# Fitting a nanobody to an archaeal peroxiredoxin

The surface this nanobody covers on its target, an archaeal peroxiredoxin, is a largely nonpolar patch of helices beside a loop, with a few polar and charged side chains among them. All structures and outcomes here are computed predictions, untested by experiment.

Target sequence: MQGGARREEGDDKAQRGEEGKEEGQEVHIVLVSKEASRAYPAFVLALGSVAMGAKCKVYCTMDALEIVKKGGASKITLAGAPSLEKYLKDAIAAGVKVTACGPSKEMLIQMGIRKDTLEEGVEFEDVIGFLNEALPAAKKGGMIVFL

Starting nanobody: QVQLVESGGGLVQAGGSLRLSCAASGRPGLFFIMGWYRQAPGKQRELVAAIVVLATPNYGDFVKGRFTISRGNAKNTVYLQMNSLSVEDTAVYYCAASNNLRADIMPARPELWDYWGQGTQVTVSS

Predicted starting complex, target first:
Amino acid sequence: MQGGARREEGDDKAQRGEEGKEEGQEVHIVLVSKEASRAYPAFVLALGSVAMGAKCKVYCTMDALEIVKKGGASKITLAGAPSLEKYLKDAIAAGVKVTACGPSKEMLIQMGIRKDTLEEGVEFEDVIGFLNEALPAAKKGGMIVFL
Amino acid sequence: QVQLVESGGGLVQAGGSLRLSCAASGRPGLFFIMGWYRQAPGKQRELVAAIVVLATPNYGDFVKGRFTISRGNAKNTVYLQMNSLSVEDTAVYYCAASNNLRADIMPARPELWDYWGQGTQVTVSS
Repeated sequence: MQGGARREEGDDKAQRGEEGKEEGQEVHIVLVSKEASRAYPAFVLALGSVAMGAKCKVYCTMDALEIVKKGGASKITLAGAPSLEKYLKDAIAAGVKVTACGPSKEMLIQMGIRKDTLEEGVEFEDVIGFLNEALPAAKKGGMIVFL
Repeated sequence: QVQLVESGGGLVQAGGSLRLSCAASGRPGLFFIMGWYRQAPGKQRELVAAIVVLATPNYGDFVKGRFTISRGNAKNTVYLQMNSLSVEDTAVYYCAASNNLRADIMPARPELWDYWGQGTQVTVSS
């Protein structure tokens, strides 16, 4: 057990004023579908989560990959709603991390999916990378939500 | 006993400007969505502007960049700045607020909003 000095790092955390937020609260949303009835709630709930002080990720896989290609979200509409593209861009601007599933960068290039074909601010993330973050967060009381 | 109180309506010449204000009371928490609707005689209520927390505003197509919605520093307060007004903007303007997910997603569906103000008349003369 090294380091009474390392235990004092806990005091540094308290000095940063982070105790006013839910400690360790992270929300991970797995978005599988491109159906408007699932995609719209995903981004609105992500915005709401950040507004309440949580860190939020939307991990897009399967059909939802169409949402995060450039121009893809603009093709998804719901009567009475703005375009899904607006909420996607608002979420990214608000600090929601939006990632796109892929097996590896090399395989995504071979499949014709490249960084220049993703919406700006969306990064690639494989399932192992996602789980490496989501599982520790869930152990600390974070949320994992499938849509 | 949620109450929404509008102010700032009135008579203005075409080309002029007005600023509407709305304050919501009777709820301890934040409304996730607030907005403005309008209704002219013989027409259906239509969305003017809506703002979800942290999101950029959503506007009705007729706004064409002339109006701006913003949240105020005071909790549950919104403003509507209306510039370049024309006679077609004459209507009763209603403040609205909600915390249900369907209204957050589909703000142009008036039947989904939970709370409404009494309305303030805006009249644009030629």

Residues are numbered sequentially along each chain, without an antibody numbering scheme. Each candidate mutates the current lead, meaning the best nanobody so far, in its binding loops: CDR1, CDR2 or CDR3.

## 1. Leu54→Arg/Asp104→Gly

Q: What does Leu54→Arg/Asp104→Gly do to the starting design?

A: It is predicted to improve binding, and this candidate becomes the lead. In CDR2, Arg54 gives up leucine's contact with target Val50, keeps target Ala51 and Ala94, and hydrogen-bonds to the latter's backbone. In CDR3, Gly104 loses aspartate's packing against target Val44 but preserves the backbone hydrogen bond to target Tyr87, which also gains a bond from binder Asn58. Neither mutation can be credited alone.

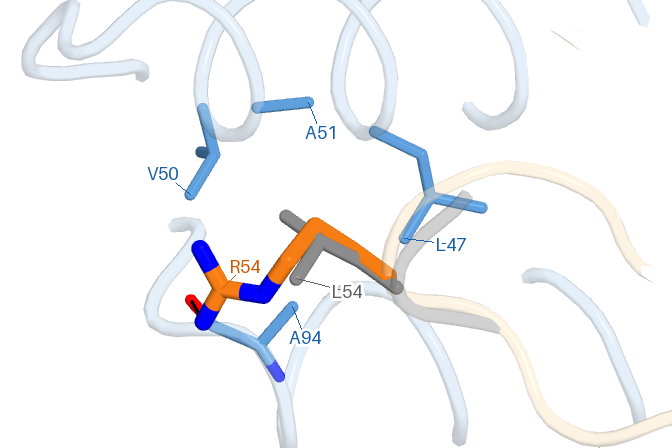
Leu54→Arg near target Val50, Ala51 and Ala94, with the old side chain gray, the new one orange and target residues blue. Only one of the repeated predictions is pictured each time, with dashes for its possible hydrogen bonds; the description keeps to bonds found in a majority of the models.

## 2. Asn58→Glu/Met106→Phe

Q: How does Asn58→Glu/Met106→Phe compare?

A: It scores below the current lead. Glu58 in CDR2 forms a salt bridge with target Lys86 but lacks asparagine's hydrogen bond to target Tyr87. Phe106 in CDR3 keeps methionine's contacts with target Leu78 and Gly80 and adds target Ala81. However, binder Ala108 loses its backbone bond to target Gly80, so the lost hydrogen bonds may outweigh the gains.

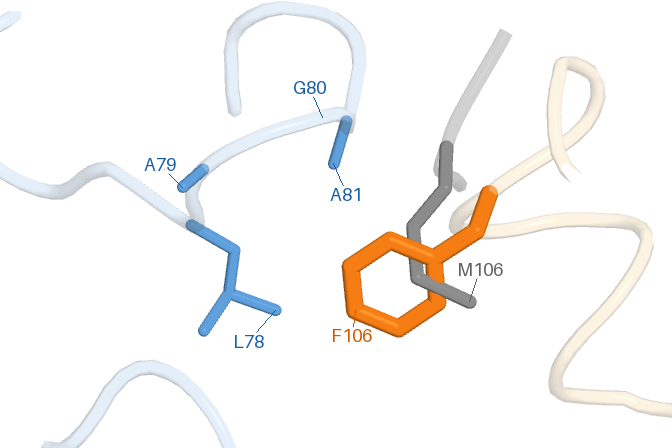
Met106→Phe beside target Leu78, Gly80 and Ala81.

## 3. Thr56→Arg/Ile105→Leu

Q: What follows from Thr56→Arg/Ile105→Leu?

A: The pair is expected to reduce affinity sharply, and no reliable bound arrangement emerges. In the lead, CDR2's Thr56 hydrogen-bonds to target Lys86 and Asp90 through both backbone and side chain, while CDR3's Ile105 rests against target Tyr40, Pro41 and Val44. A long arginine might disrupt the former contacts, or leucine's different branching the latter.

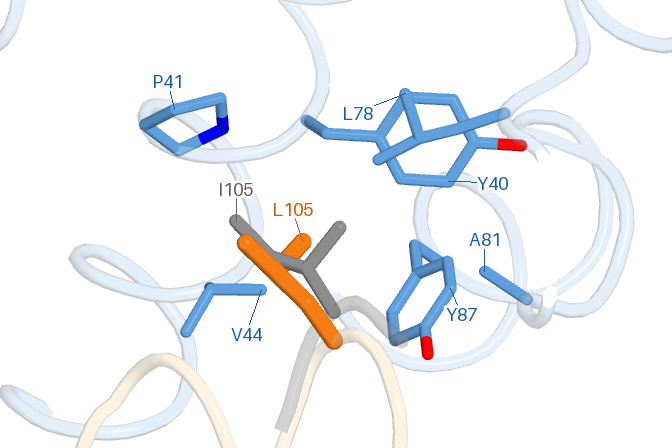
Ile105→Leu among target Tyr40, Pro41 and Val44.

## 4. Asn58→Phe

Q: How does Asn58→Phe fare?

A: It scores far below the current lead, with no dependable placement on the target. Binder Asn58 lies against target Pro82 and Lys86 and hydrogen-bonds to target Lys86 and Tyr87. A phenyl ring cannot supply those bonds, which may matter in this particular lead.

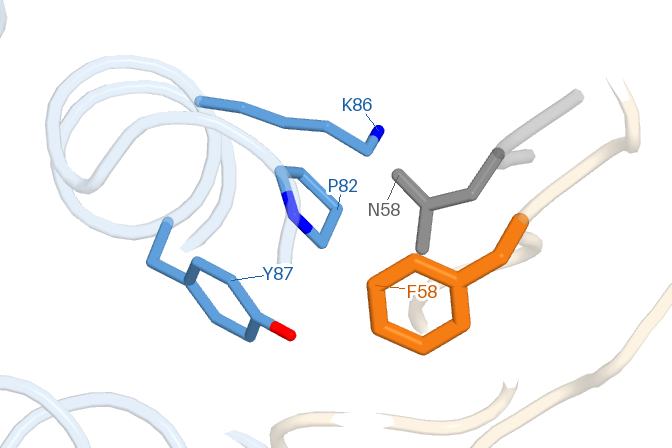
Asn58→Phe next to target Pro82, Lys86 and Tyr87.

## 5. Arg54→His/Ile105→Val

Q: What is the effect of Arg54→His/Ile105→Val?

A: It is predicted to diminish binding greatly. Binder His54 still touches target Ala51 but loses arginine's packing and hydrogen bond at target Ala94. Binder Val105, one carbon smaller than isoleucine, keeps target Tyr40 and Val44 but misses target Pro41. Shorter reach at either site could be responsible.

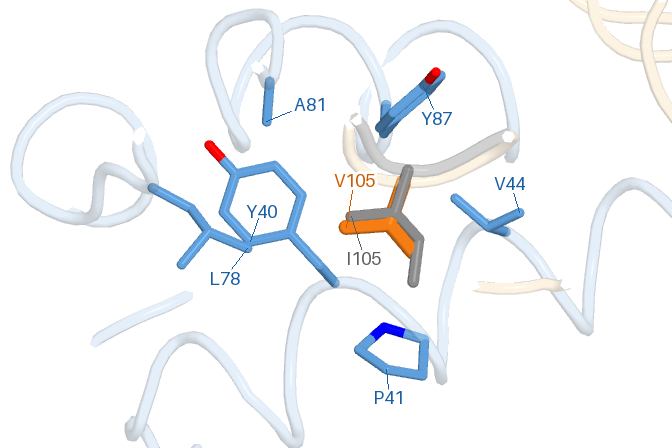
Ile105→Val with target Tyr40, Pro41 and Val44.

## 6. Thr56→Gly/Met106→Arg

Q: Where does Thr56→Gly/Met106→Arg rank?

A: This candidate scores far below the current lead, and its position on the target is uncertain. Glycine removes the hydroxyl that bonds to target Lys86 and Asp90. Arginine puts a charge where methionine lay against target Leu78 and Gly80. Either is a plausible cause.

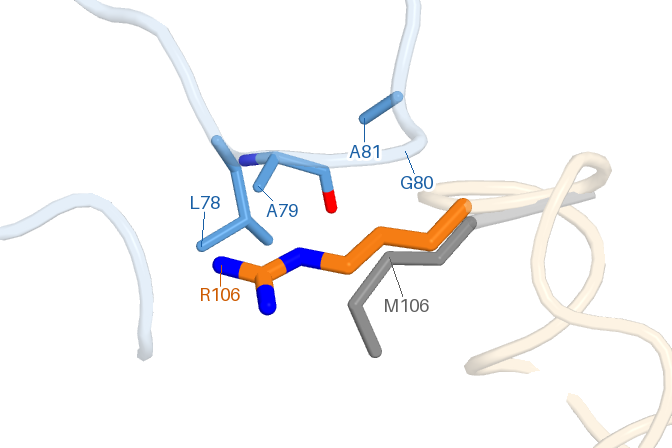
Met106→Arg, overlaid on the lead's pose, near target Leu78 and Gly80.

## 7. Thr56→Trp

Q: What happens with Thr56→Trp alone?

A: It is predicted to impair binding severely, leaving no trustworthy model of the complex. This time the effect belongs to binder position 56. Tryptophan lacks threonine's hydroxyl and is probably too bulky to let the backbone approach target Lys86 and Asp90.

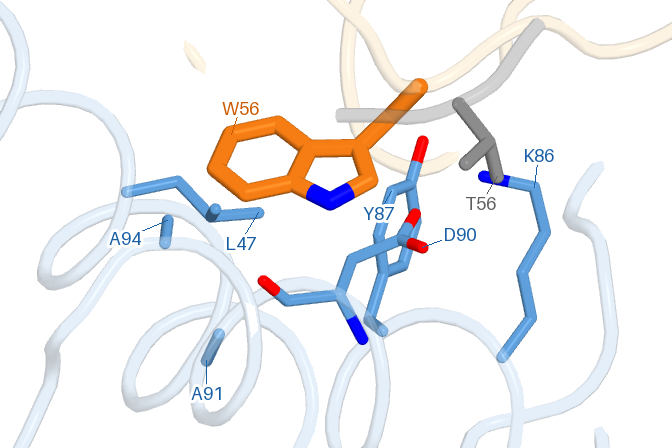
Thr56→Trp, overlaid on the lead's pose, beside target Lys86, Tyr87 and Asp90.

## 8. Phe32→Leu

Q: What does Phe32→Leu do in CDR1?

A: It is expected to enhance affinity and is carried forward in a new lead. Phenylalanine touched target Val44 and Gly48, whereas leucine touches only the valine. Binder Asn58 also loses its packing against target Lys86 and its bond to target Tyr87. The smaller side chain may sit more comfortably against the helix, but the contacts do not explain the gain.

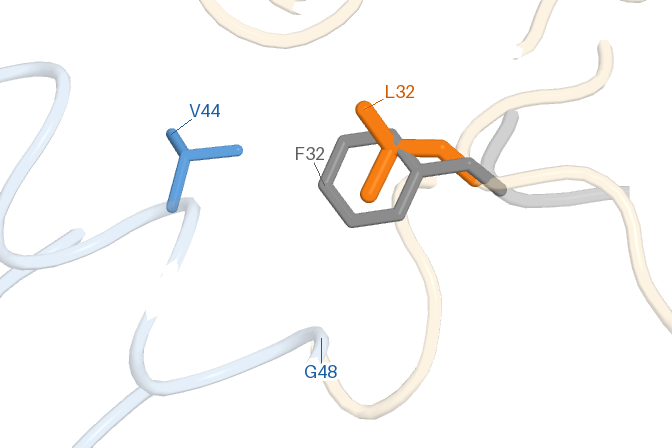
Phe32→Leu opposite target Val44 and Gly48.

## 9. Arg54→Ser

Q: How does Arg54→Ser compare?

A: It scores about level with the current lead, which keeps Arg54. Serine gives up the contacts with target Ala94, instead touching target Leu47 and hydrogen-bonding to the backbone of target Leu47 and Ala51. Binder Ala55 also reaches that leucine. One set of contacts appears to compensate for the other.

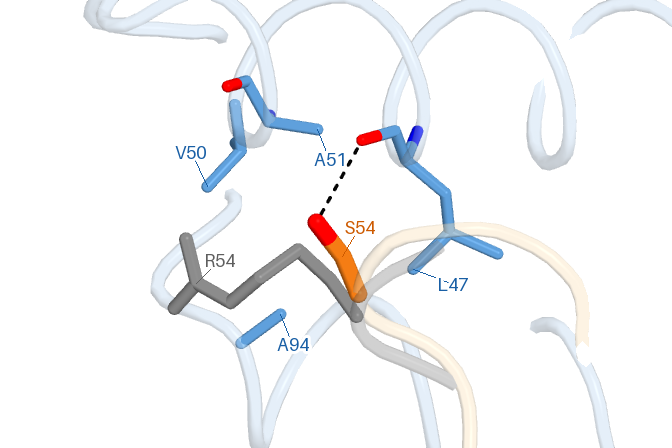
Arg54→Ser among target Leu47, Ala51 and Ala94.

## 10. Ala55→Asn/Ala108→Tyr

Q: What comes of Ala55→Asn/Ala108→Tyr?

A: The pair is predicted to diminish binding. Tyr108 in CDR3 retains the backbone bond to target Gly80 and extends its packing to target Ala81 and Pro82. In CDR2, though, Asn55 has no stable partner where alanine met target Asp90. Binder Arg54 also loses its bond to target Ala94, and binder Val52 leaves target Tyr87. Extra coverage of the loop seems not to repay these losses along the helices.

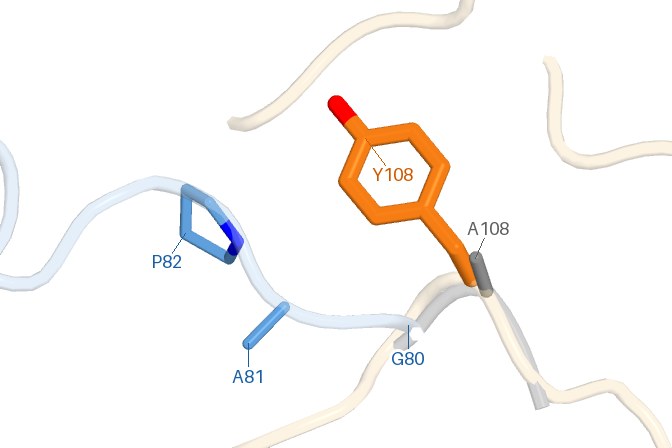
Ala108→Tyr alongside target Gly80, Ala81 and Pro82.

## 11. Arg54→Leu/Asn58→Phe

Q: How does Arg54→Leu/Asn58→Phe fare?

A: It is predicted to boost binding, and both mutations enter the lead. Binder Leu54, the starting residue, trades arginine's hydrogen bond for nonpolar contact with target Val50 while keeping target Ala51 and Ala94. Binder Phe58 covers target Ala81 as well as Pro82.

The same phenylalanine scored very poorly in candidate 4, alongside binder Phe32 and Arg54. There it replaced a hydrogen-bonded asparagine, while here the asparagine only rested against target Pro82, so there may be less to lose. The contributions of the two mutations remain unseparated.

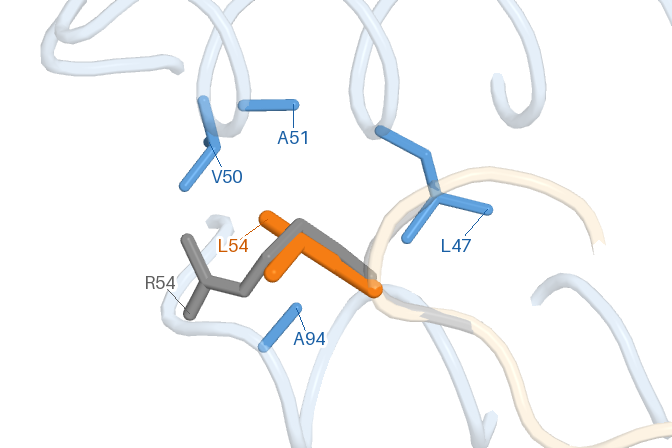
Arg54→Leu near target Val50, Ala51 and Ala94.

## 12. Leu30→Tyr/Val53→Gly

Q: Where does Leu30→Tyr/Val53→Gly rank?

A: It scores below the current lead. Leu30 in CDR1 and Val53 in CDR2 both lean on target Ala51. Tyrosine makes no lasting contact, and glycine only grazes target Leu47 and Ala51. Other contacts rearrange too, but thinner nonpolar cover around that alanine is a likely cost.

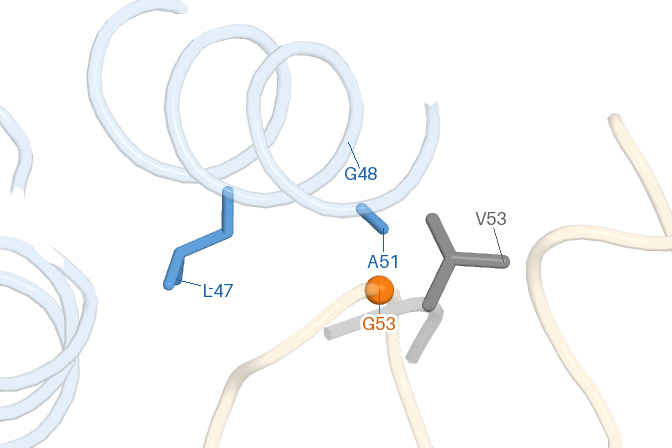
Val53→Gly near target Leu47, Gly48 and Ala51, with the old binder overlaid on the new pose.

## 13. Ala55→Tyr/Pro57→Val

Q: What does Ala55→Tyr/Pro57→Val do in CDR2?

A: It is expected to reduce affinity substantially. Binder Tyr55 meets target Leu47, Ala51 and Ala94 in place of Asp90, while binder Val57, like proline, only brushes target Lys86. Binder Leu54 loses target Val50 and Ala94, and binder Thr56 loses its backbone bond to target Lys86. The ring may displace its neighbours, or removing proline may loosen the loop.

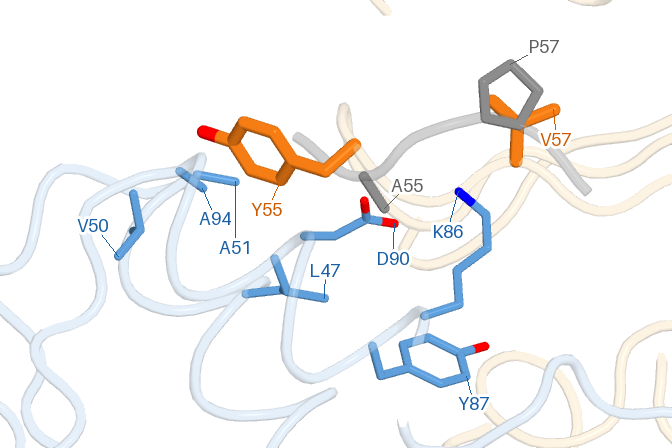
Ala55→Tyr/Pro57→Val with target Leu47, Ala51, Lys86, Asp90 and Ala94.

## 14. Leu101→Trp

Q: What is the effect of Leu101→Trp in CDR3?

A: It is predicted to impair binding markedly. Leucine fits against target Pro41, Val44 and Leu45, but tryptophan retains only the proline. The nanobody shifts, and its Ala108 loses both packing and backbone bonding with target Gly80. The large ring probably does not fit, despite being hydrophobic.

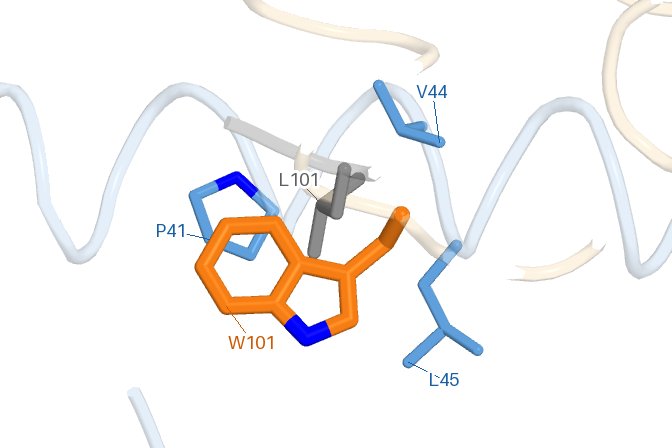
Leu101→Trp facing target Pro41, Val44 and Leu45.

## 15. Gly104→Lys/Pro107→Lys

Q: What follows from Gly104→Lys/Pro107→Lys?

A: The candidate scores far below the current lead and yields no convincing bound structure. In the lead's CDR3, the Gly104 backbone bonds to target Tyr87, and Pro107 lies against target Pro82. Glycine and proline have distinctive backbone preferences, so the lysines may reshape the loop as well as bring charge to a mostly nonpolar surface.

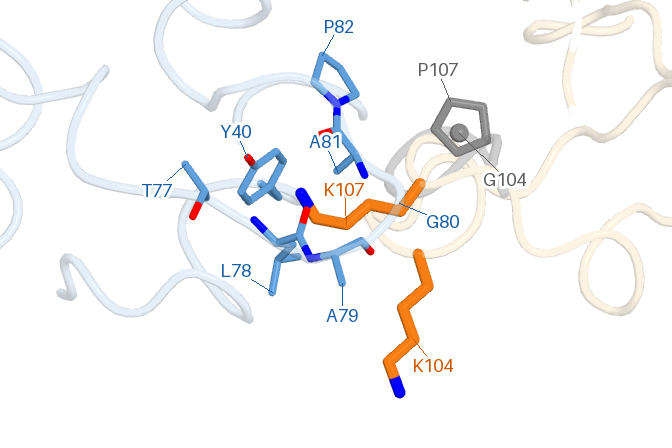
Gly104→Lys/Pro107→Lys, overlaid on the lead's pose, near target Tyr40, Leu78 and Pro82.

## 16. Leu30→His/Val52→Ile

Q: How does Leu30→His/Val52→Ile compare?

A: It is predicted to diminish binding, so the lead is unchanged. Binder His30 fails to hold leucine's contact with target Ala51, whereas Ile52 in CDR2 touches target Tyr87 just as valine does. The lost contact suggests histidine is the cause, though isoleucine's extra bulk could contribute.

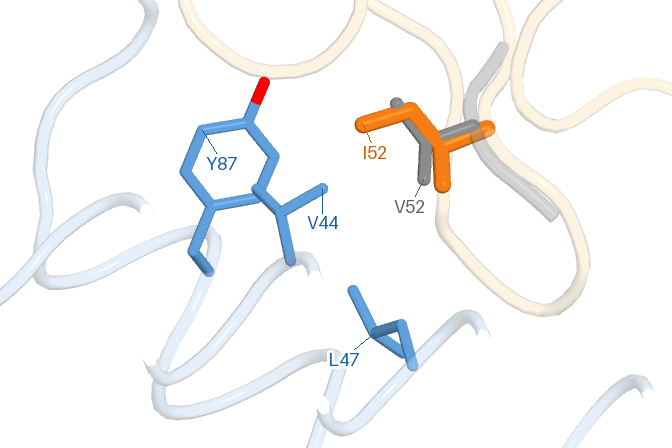
Val52→Ile beside target Val44, Leu47 and Tyr87.

## What this target wants from a binder

The best design overall is candidate 11, which scores far above the start and differs from it by Phe32→Leu/Asn58→Phe/Asp104→Gly.

Final nanobody: QVQLVESGGGLVQAGGSLRLSCAASGRPGLFLIMGWYRQAPGKQRELVAAIVVLATPFYGDFVKGRFTISRGNAKNTVYLQMNSLSVEDTAVYYCAASNNLRAGIMPARPELWDYWGQGTQVTVSS

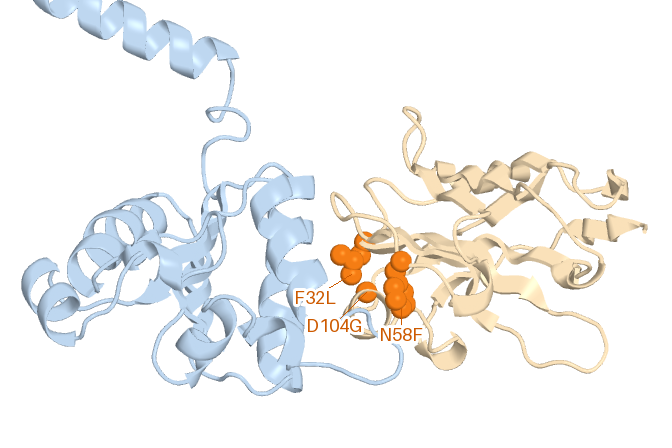
The whole final complex, with the target pale blue, the binder pale orange and side chains that differ from the start as orange spheres.

The predictions favor moderately sized aliphatic side chains against the helices. Binder Leu32, Leu101 and Ile105 gather around target Val44, while binder Leu30, Val53 and Leu54 surround target Ala51. Binder position 54 allows some variety, since serine and arginine score alike.

They also favor a small hydrogen-bonding anchor, binder Thr56, at target Lys86 and Asp90, with backbone bonds from binder Gly104 to target Tyr87 and from binder Ala108 to target Gly80. Nonpolar binder Met106, Pro107 and Phe58 cover the target loop, although that phenylalanine is favored only in the candidate that also has Leu32 and Leu54.

The clearest things to avoid are tryptophans at binder positions 56 and 101. Less directly, paired mutations argue against enlarging binder Ala55, replacing Leu30 with a polar ring, or placing positive charges at binder positions 104, 106 and 107. Across the series, the predictions tend to favor preserving fit and backbone hydrogen bonds over simply adding contacts.